Nanobody mutations against a BsuPI domain-containing protein

The starting design is a 120-residue nanobody (VHH) with no reliably predicted way of sitting on its target, an intracellular proteinase inhibitor BsuPI domain-containing protein from Paenibacillaceae. Every structure and every statement about binding here comes from computation, and none from experiment.

Target sequence, possibly a single domain of the protein: MNLDYEAKVVFIPETGKRGERVTMKVDYENVDPSESDRSVLRISEYGIYDVMKKEGDRSFSWSYSIPWEAPLRTYEIEVYVLDAQGNKGPIQSVRYQVSG

Starting nanobody: EVQLLESGGGLVQPGGSLRLSCAASGFTISKAAMSWVRQAPGKGPEWVSAIYAGSGSTDYADSVKGRFTISRDNSKNTLYLQMNSLRAEDTAVYYCAKFKYRPGEGYFYRGQGTLVTVSS

Numbering runs sequentially along each chain and follows no antibody scheme. Each round mutates the working design, meaning the best one so far, and is compared with it.

Round 1 changes F to Y at position 108, in the binder's CDR3, and predicted binding is weaker. The mutation adds a hydroxyl to the ring, but neither version docks reliably enough for contacts to explain the result.

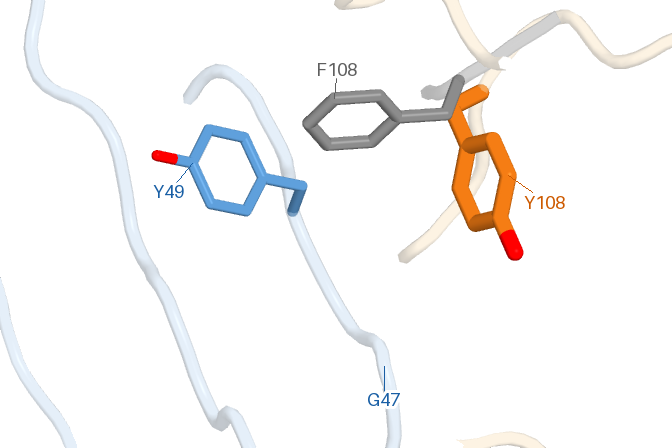
F to Y at 108 near target G47 and Y49, with the old binder laid onto the new pose; old side chains are gray, new ones orange and target residues blue. Each close-up shows one of several predicted models, with close polar atoms joined by dashes; the discussion ignores those that don't recur across predictions.

Round 2 combines A to F at position 33 in CDR1 with F to Y at 99 and F to T at 108 in CDR3. The set is computed to be unfavorable. The binder's placement stays uncertain, and no single mutation can be blamed.

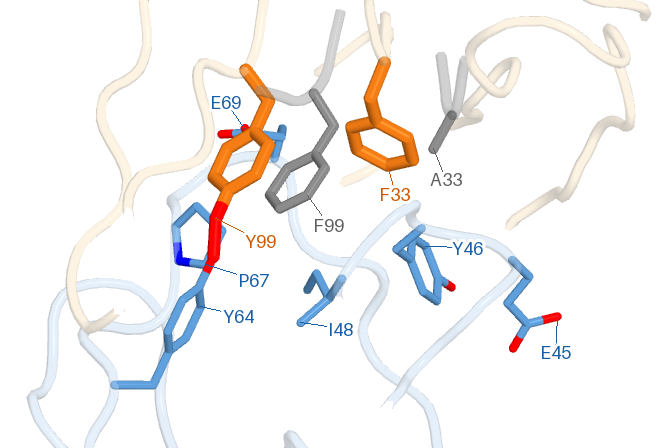
F to Y at 99 and A to F at 33, near target Y46, I48 and E69.

In round 3, Y to F at position 52 and A to G at 53, both in CDR2, accompany F to T at 108. This variant is predicted to bind more weakly. Each mutation trims a side chain, but there is no dependable pose in which to trace the cost.

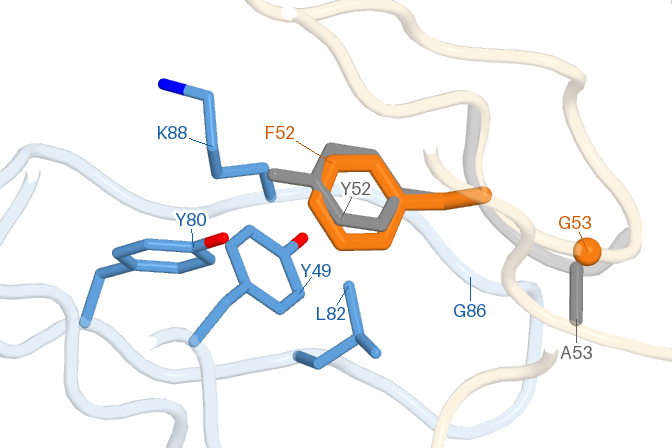
Y to F at 52 and A to G at 53 near target Y49, Y80 and L82, with the old binder laid onto the new pose.

Round 4 makes A to T at position 33 and S to K at 35 in CDR1, plus G to K at 106 in CDR3, which together are expected to reduce affinity. The binder gains positive charge and still has no settled site, so the cause is unclear. The starting sequence remains the working design.

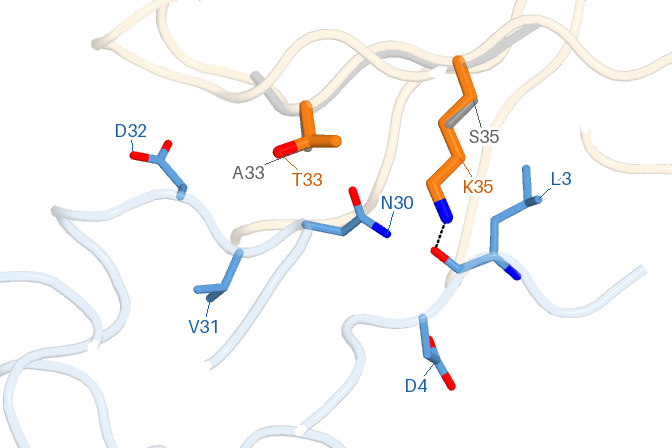
S to K at 35 and A to T at 33 near target D4, N30 and D32, with the old binder laid onto the new pose.

Round 5 brings A to F at position 33, A to I at 53 and P to R at 103, one in each CDR. Predicted binding is much stronger, and the nanobody now takes a well-defined position. Its F33 rests against target Y46 and P71. Its I53 lies against target E45 and Y46 and forms a main-chain hydrogen bond with the backbone of E45, while its R103 only grazes target D50. The larger hydrophobic side chains plausibly give the binder a hold on the target's short helix, although this round cannot divide the credit. All three mutations are carried forward.

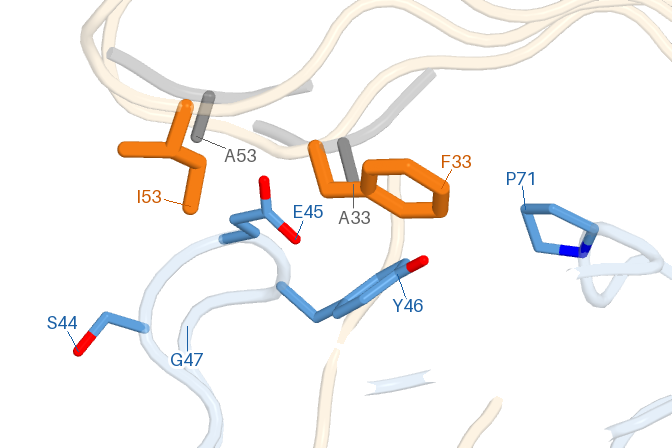
A to F at 33 and A to I at 53, with target E45, Y46 and P71.

Round 6, G to Y at position 54 in CDR2, is computed to be favorable. The glycine has no lasting contact with the target, whereas the tyrosine covers target S44 and E45 and hydrogen-bonds to E45 through its backbone. The backbones of binder I53 and S55 also gain bonds to E45, suggesting a loop better arranged around the carboxylate. Farther away, binder W47 trades contact with target E69 for R73, and binder Y52 leaves R73. Y54 joins the working design.

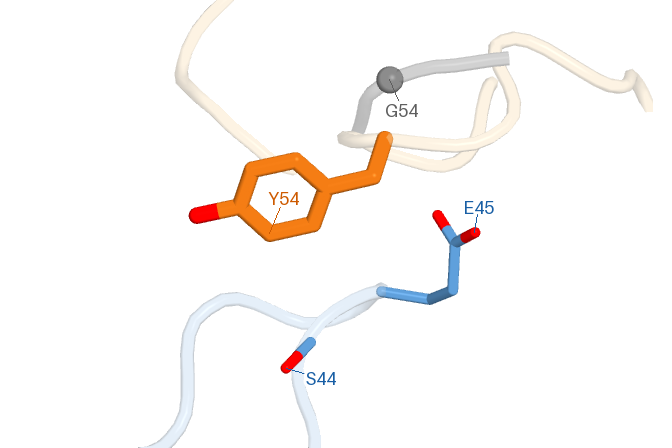
G to Y at 54, beside target S44 and E45.

With Y to F at position 101 in CDR3, the round 7 variant is predicted to bind more weakly. The ring still sits among target I48, D50, W62 and Y64, but its hydrogen bonds to D50 and W62 go with the hydroxyl. Binder G104 and E105 also lose their bonds to target S65, while the backbone of binder P45 gains one to target R18. This partly polar site appears to need more than ring packing, and Y101 stays.

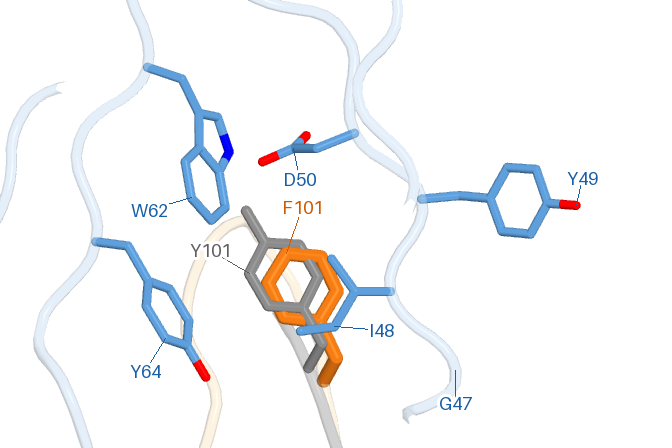
Y to F at 101, among target I48, D50, W62 and Y64.

Round 8 changes I to V at position 53, Y to G at 54 and, in CDR3, E to D at 105. Predicted binding is much weaker. Binder V53 keeps the main-chain bond to target E45 but no longer reaches Y46, G54 gives up the tyrosine's contacts, and binder S55 loses its bonds to E45. Binder D105 retains the salt bridge to target R21 and the bond to S65, so the damage probably lies in CDR2. None of these is kept.

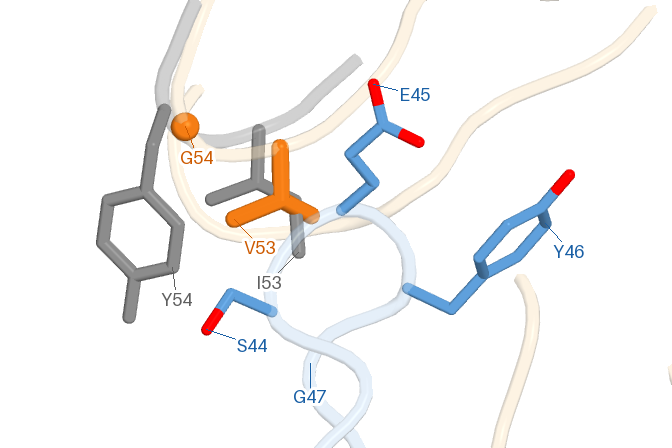
I to V at 53 and Y to G at 54, with target S44, E45 and Y46.

Round 9 makes G to S at position 106 and is expected to reduce affinity sharply. The glycine lightly brushes target Y64, S65 and P67, and the serine settles against Y64. The losses are distant: binder W47 and Y60 drop their contacts with target R73, although binder Y52 gains a hydrogen bond to it and the like-charged binder K65 is no longer close. The binder may shift as a whole, but the local contacts do not explain so large a penalty. The working design is unchanged.

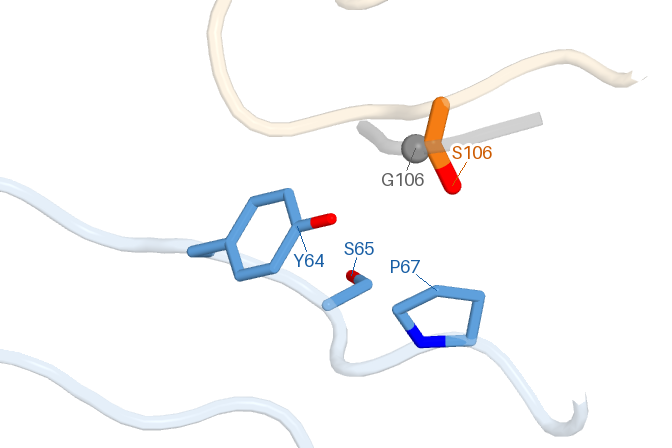
G to S at 106, near target Y64, S65 and P67.

Round 10, the reversion of F to A at position 33, is computed to be strongly unfavorable. Alanine still touches target Y46 but falls short of P71. Binder W47 also loses target R73, binder Y52 its hydrogen bond to Y46, and binder I53 a backbone bond to E45. This isolates the value of F33, whose ring suits the tyrosine and proline surfaces and seems to support the surrounding contacts. It is retained.

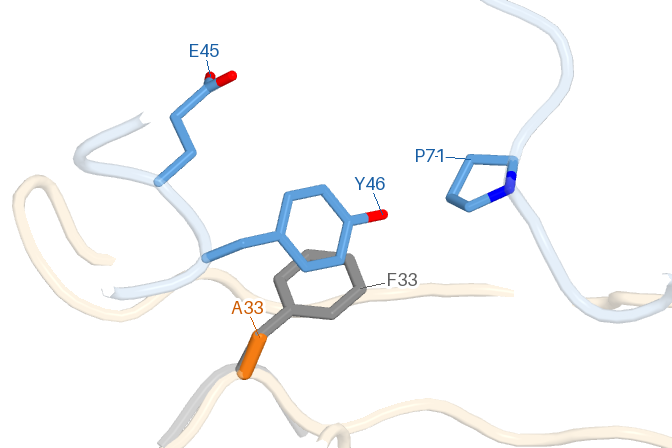
F to A at 33, with target E45, Y46 and P71.

Round 11 alters CDR3 with F to Y at position 99, G to S at 106 and F to I at 108. The result is predicted to bind more tightly. Where binder F99 leans on target I48, Y99 lies against E69 and hydrogen-bonds to its backbone. Binder S106 bonds to target Y64 and contacts both Y64 and P67, and I108 preserves the old ring's contacts with target P67 and E69. Elsewhere, binder D62 gains a salt bridge to target R73, W47 reaches target A70 and Y101 reaches target Y49, while I53 slips off target Y46.

All three mutations enter the working design. Serine at 106 is costly on its own in round 9, so its effect evidently depends on its neighbours. Perhaps the changes at 99 and 108 let the loop accommodate it.

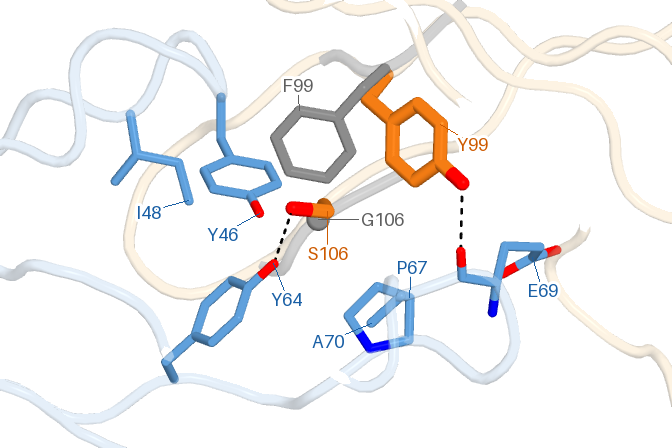
F to Y at 99 and G to S at 106, with target I48, Y64, P67 and E69.

In round 12, I to V at position 53, S to Q at 55 and Y to R at 99 make predicted binding much weaker. The variant cannot be placed reliably and is dropped. The replaced residues hold target E45 from CDR2 and target E69 from CDR3, so separate parts of the interface may be disturbed at once.

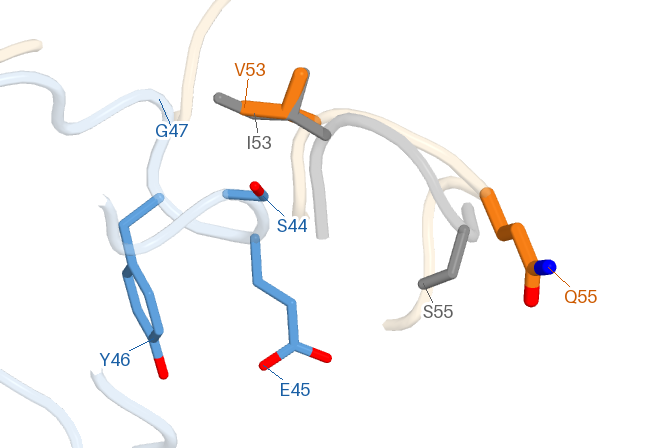
I to V at 53 and S to Q at 55, near target S44, E45 and Y46.

Round 13 changes only I to N at position 53, and is expected to reduce affinity greatly. No trustworthy pose remains. Although binder I53 hydrogen-bonds to target E45 through its backbone, its side chain evidently matters too. A polar amide of similar size probably cannot supply the same hydrophobic packing, and isoleucine stays.

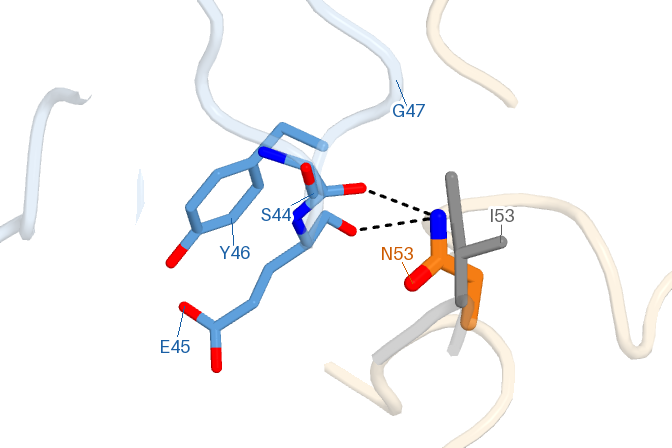
I to N at 53, near target S44, E45 and Y46.

Round 14, G to L at position 104 in CDR3, is computed to be highly unfavorable, and the docking becomes uncertain. In the working design, the glycine's backbone bonds to target R21 and to the main chain of target S65. Such a close approach to a strand may leave no room for leucine, or may need a bend that glycine adopts more easily. G104 is kept.

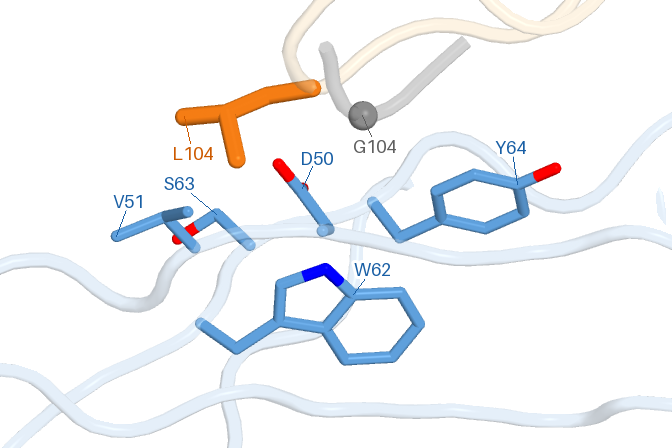
G to L at 104, near target W62, S63 and Y64.

Round 15 combines D to L at position 59 in CDR2 with Y to M at 101 and E to T at 105. Predicted binding is far weaker, with no clear placement, and the set is discarded. It removes the acids that pair with target R73 and R21, along with the ring that bonds to target D50 and W62. Any of these losses could contribute.

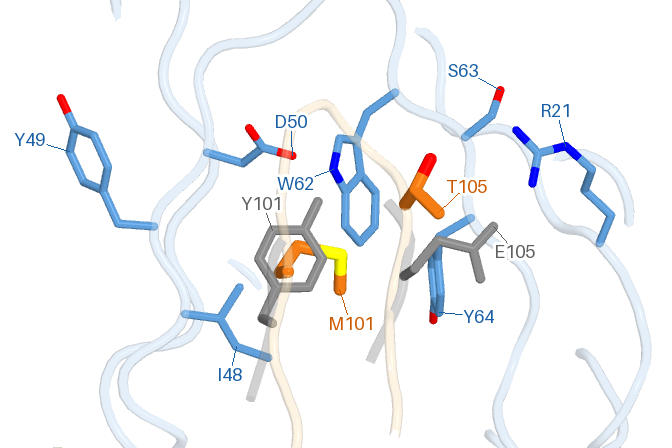
Y to M at 101 and E to T at 105, with target R21, D50 and W62.

Round 16 repeats Y to F at position 101, now in the updated CDR3, and the variant is predicted to bind much more weakly. The phenylalanine touches target Y46, I48 and Y64 but leaves Y49, D50 and W62. The backbones of binder R103 and G104 pick up bonds to target D50, while binder D62 loses its salt bridge to target R73 and S106 its packing against target Y64. Together with round 7, this suggests that the hydroxyl helps position the whole loop. Y101 again stays.

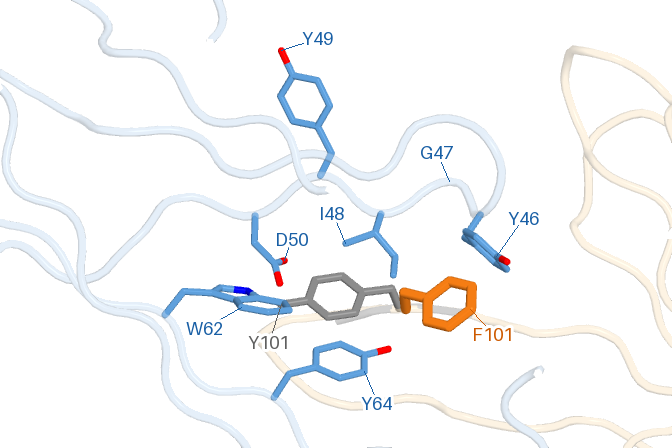
Y to F at 101, with target Y46, I48, D50, W62 and Y64.

Round 17 makes D to E at position 59, Y to N at 101 and G to L at 104, a set expected to reduce affinity severely. It lacks a credible pose and is not kept. Leucine at 104 does as much alone in round 14, so little can be learned about the longer acid at 59 or the smaller polar residue at 101.

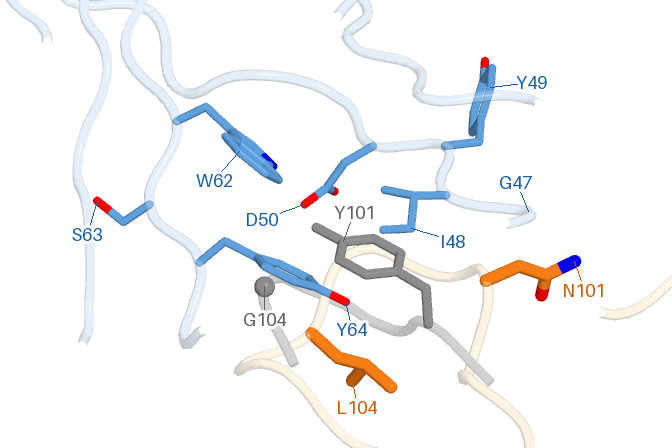
Y to N at 101 and G to L at 104, near target D50, W62 and Y64.

In round 18, Y to F at position 52, Y to G at 54 and R to G at 103 are computed to be unfavorable. Binder F52 still lies against target E45 and Y46 but cannot hydrogen-bond to Y46, and G54 has no persistent contact. Binder I53 loses part of its hold on E45, and W47 leaves target R73. Position 103 only skims target D50 with either residue, which points to CDR2 as the likelier cause. The working design stands.

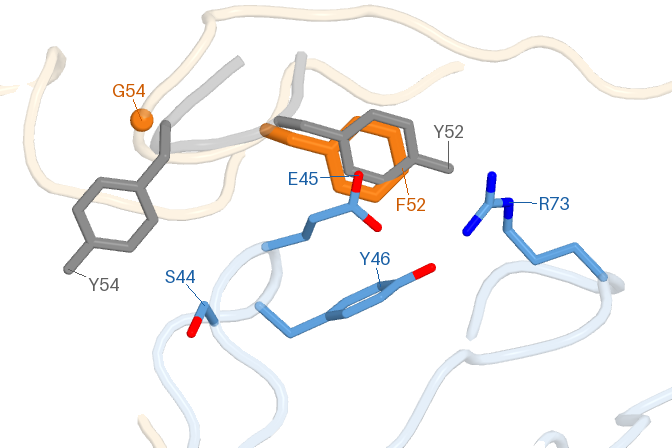
Y to F at 52 and Y to G at 54, with target S44, E45, Y46 and R73.

Round 19 changes F to N at position 33, Y to G at 54 and Y to N at 101. Predicted binding is much weaker, and the binder has no convincing position. Each CDR loses an aromatic ring, presumably undoing the packing around target P71, E45 and W62, though the shares cannot be separated. The variant is set aside.

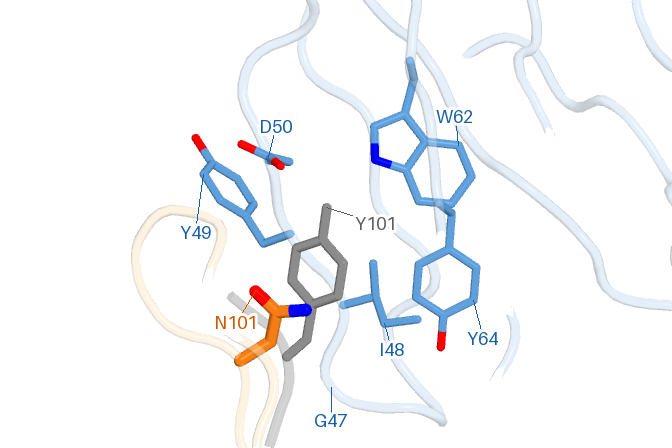
Y to N at 101 near target I48, D50 and W62, with the variant laid onto the earlier design's pose.

The best design overall is the one from round 11, with a confidently modelled interface and far stronger predicted binding than the start. It differs from the starting nanobody by F33, I53, Y54, Y99, R103, S106 and I108.

Final nanobody: EVQLLESGGGLVQPGGSLRLSCAASGFTISKAFMSWVRQAPGKGPEWVSAIYIYSGSTDYADSVKGRFTISRDNSKNTLYLQMNSLRAEDTAVYYCAKYKYRRGESYIYRGQGTLVTVSS

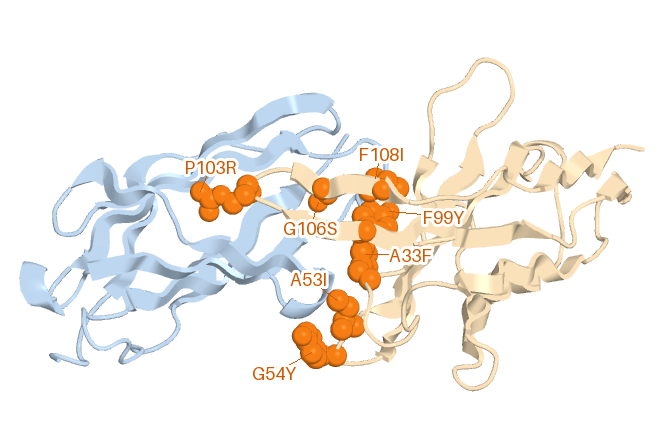
The whole final complex, with the target pale blue, the binder pale orange and side chains that differ from the start as orange spheres.

Against this target, the predictions favor a binder that surrounds the helical residues S44, E45 and Y46 with rings and hydrogen bonds. That means phenylalanine at binder position 33, reaching target P71, hydrophobic isoleucine at 53 and tyrosine at 54, supported by Y52 and S55. Along the target's strands, they favor tyrosine at 101, with its hydroxyl bonded to target D50 and W62, and glycine at 104 for a close backbone approach.

Binder Y99, S106 and I108 are favored as a set against target Y64, P67 and E69. Acids at binder positions 59 and 62 complement target R73, and one at 105 complements target R21, although none is tested alone. The binder's framework also takes part, with V37, P45 and W47 lining the target loop from W68 to R73. The changes to avoid, as modelled, are shrinking 33 or 54, putting a polar amide at 53, removing the hydroxyl at 101, adding bulk at 104, and introducing serine at 106 without its accompanying CDR3 mutations.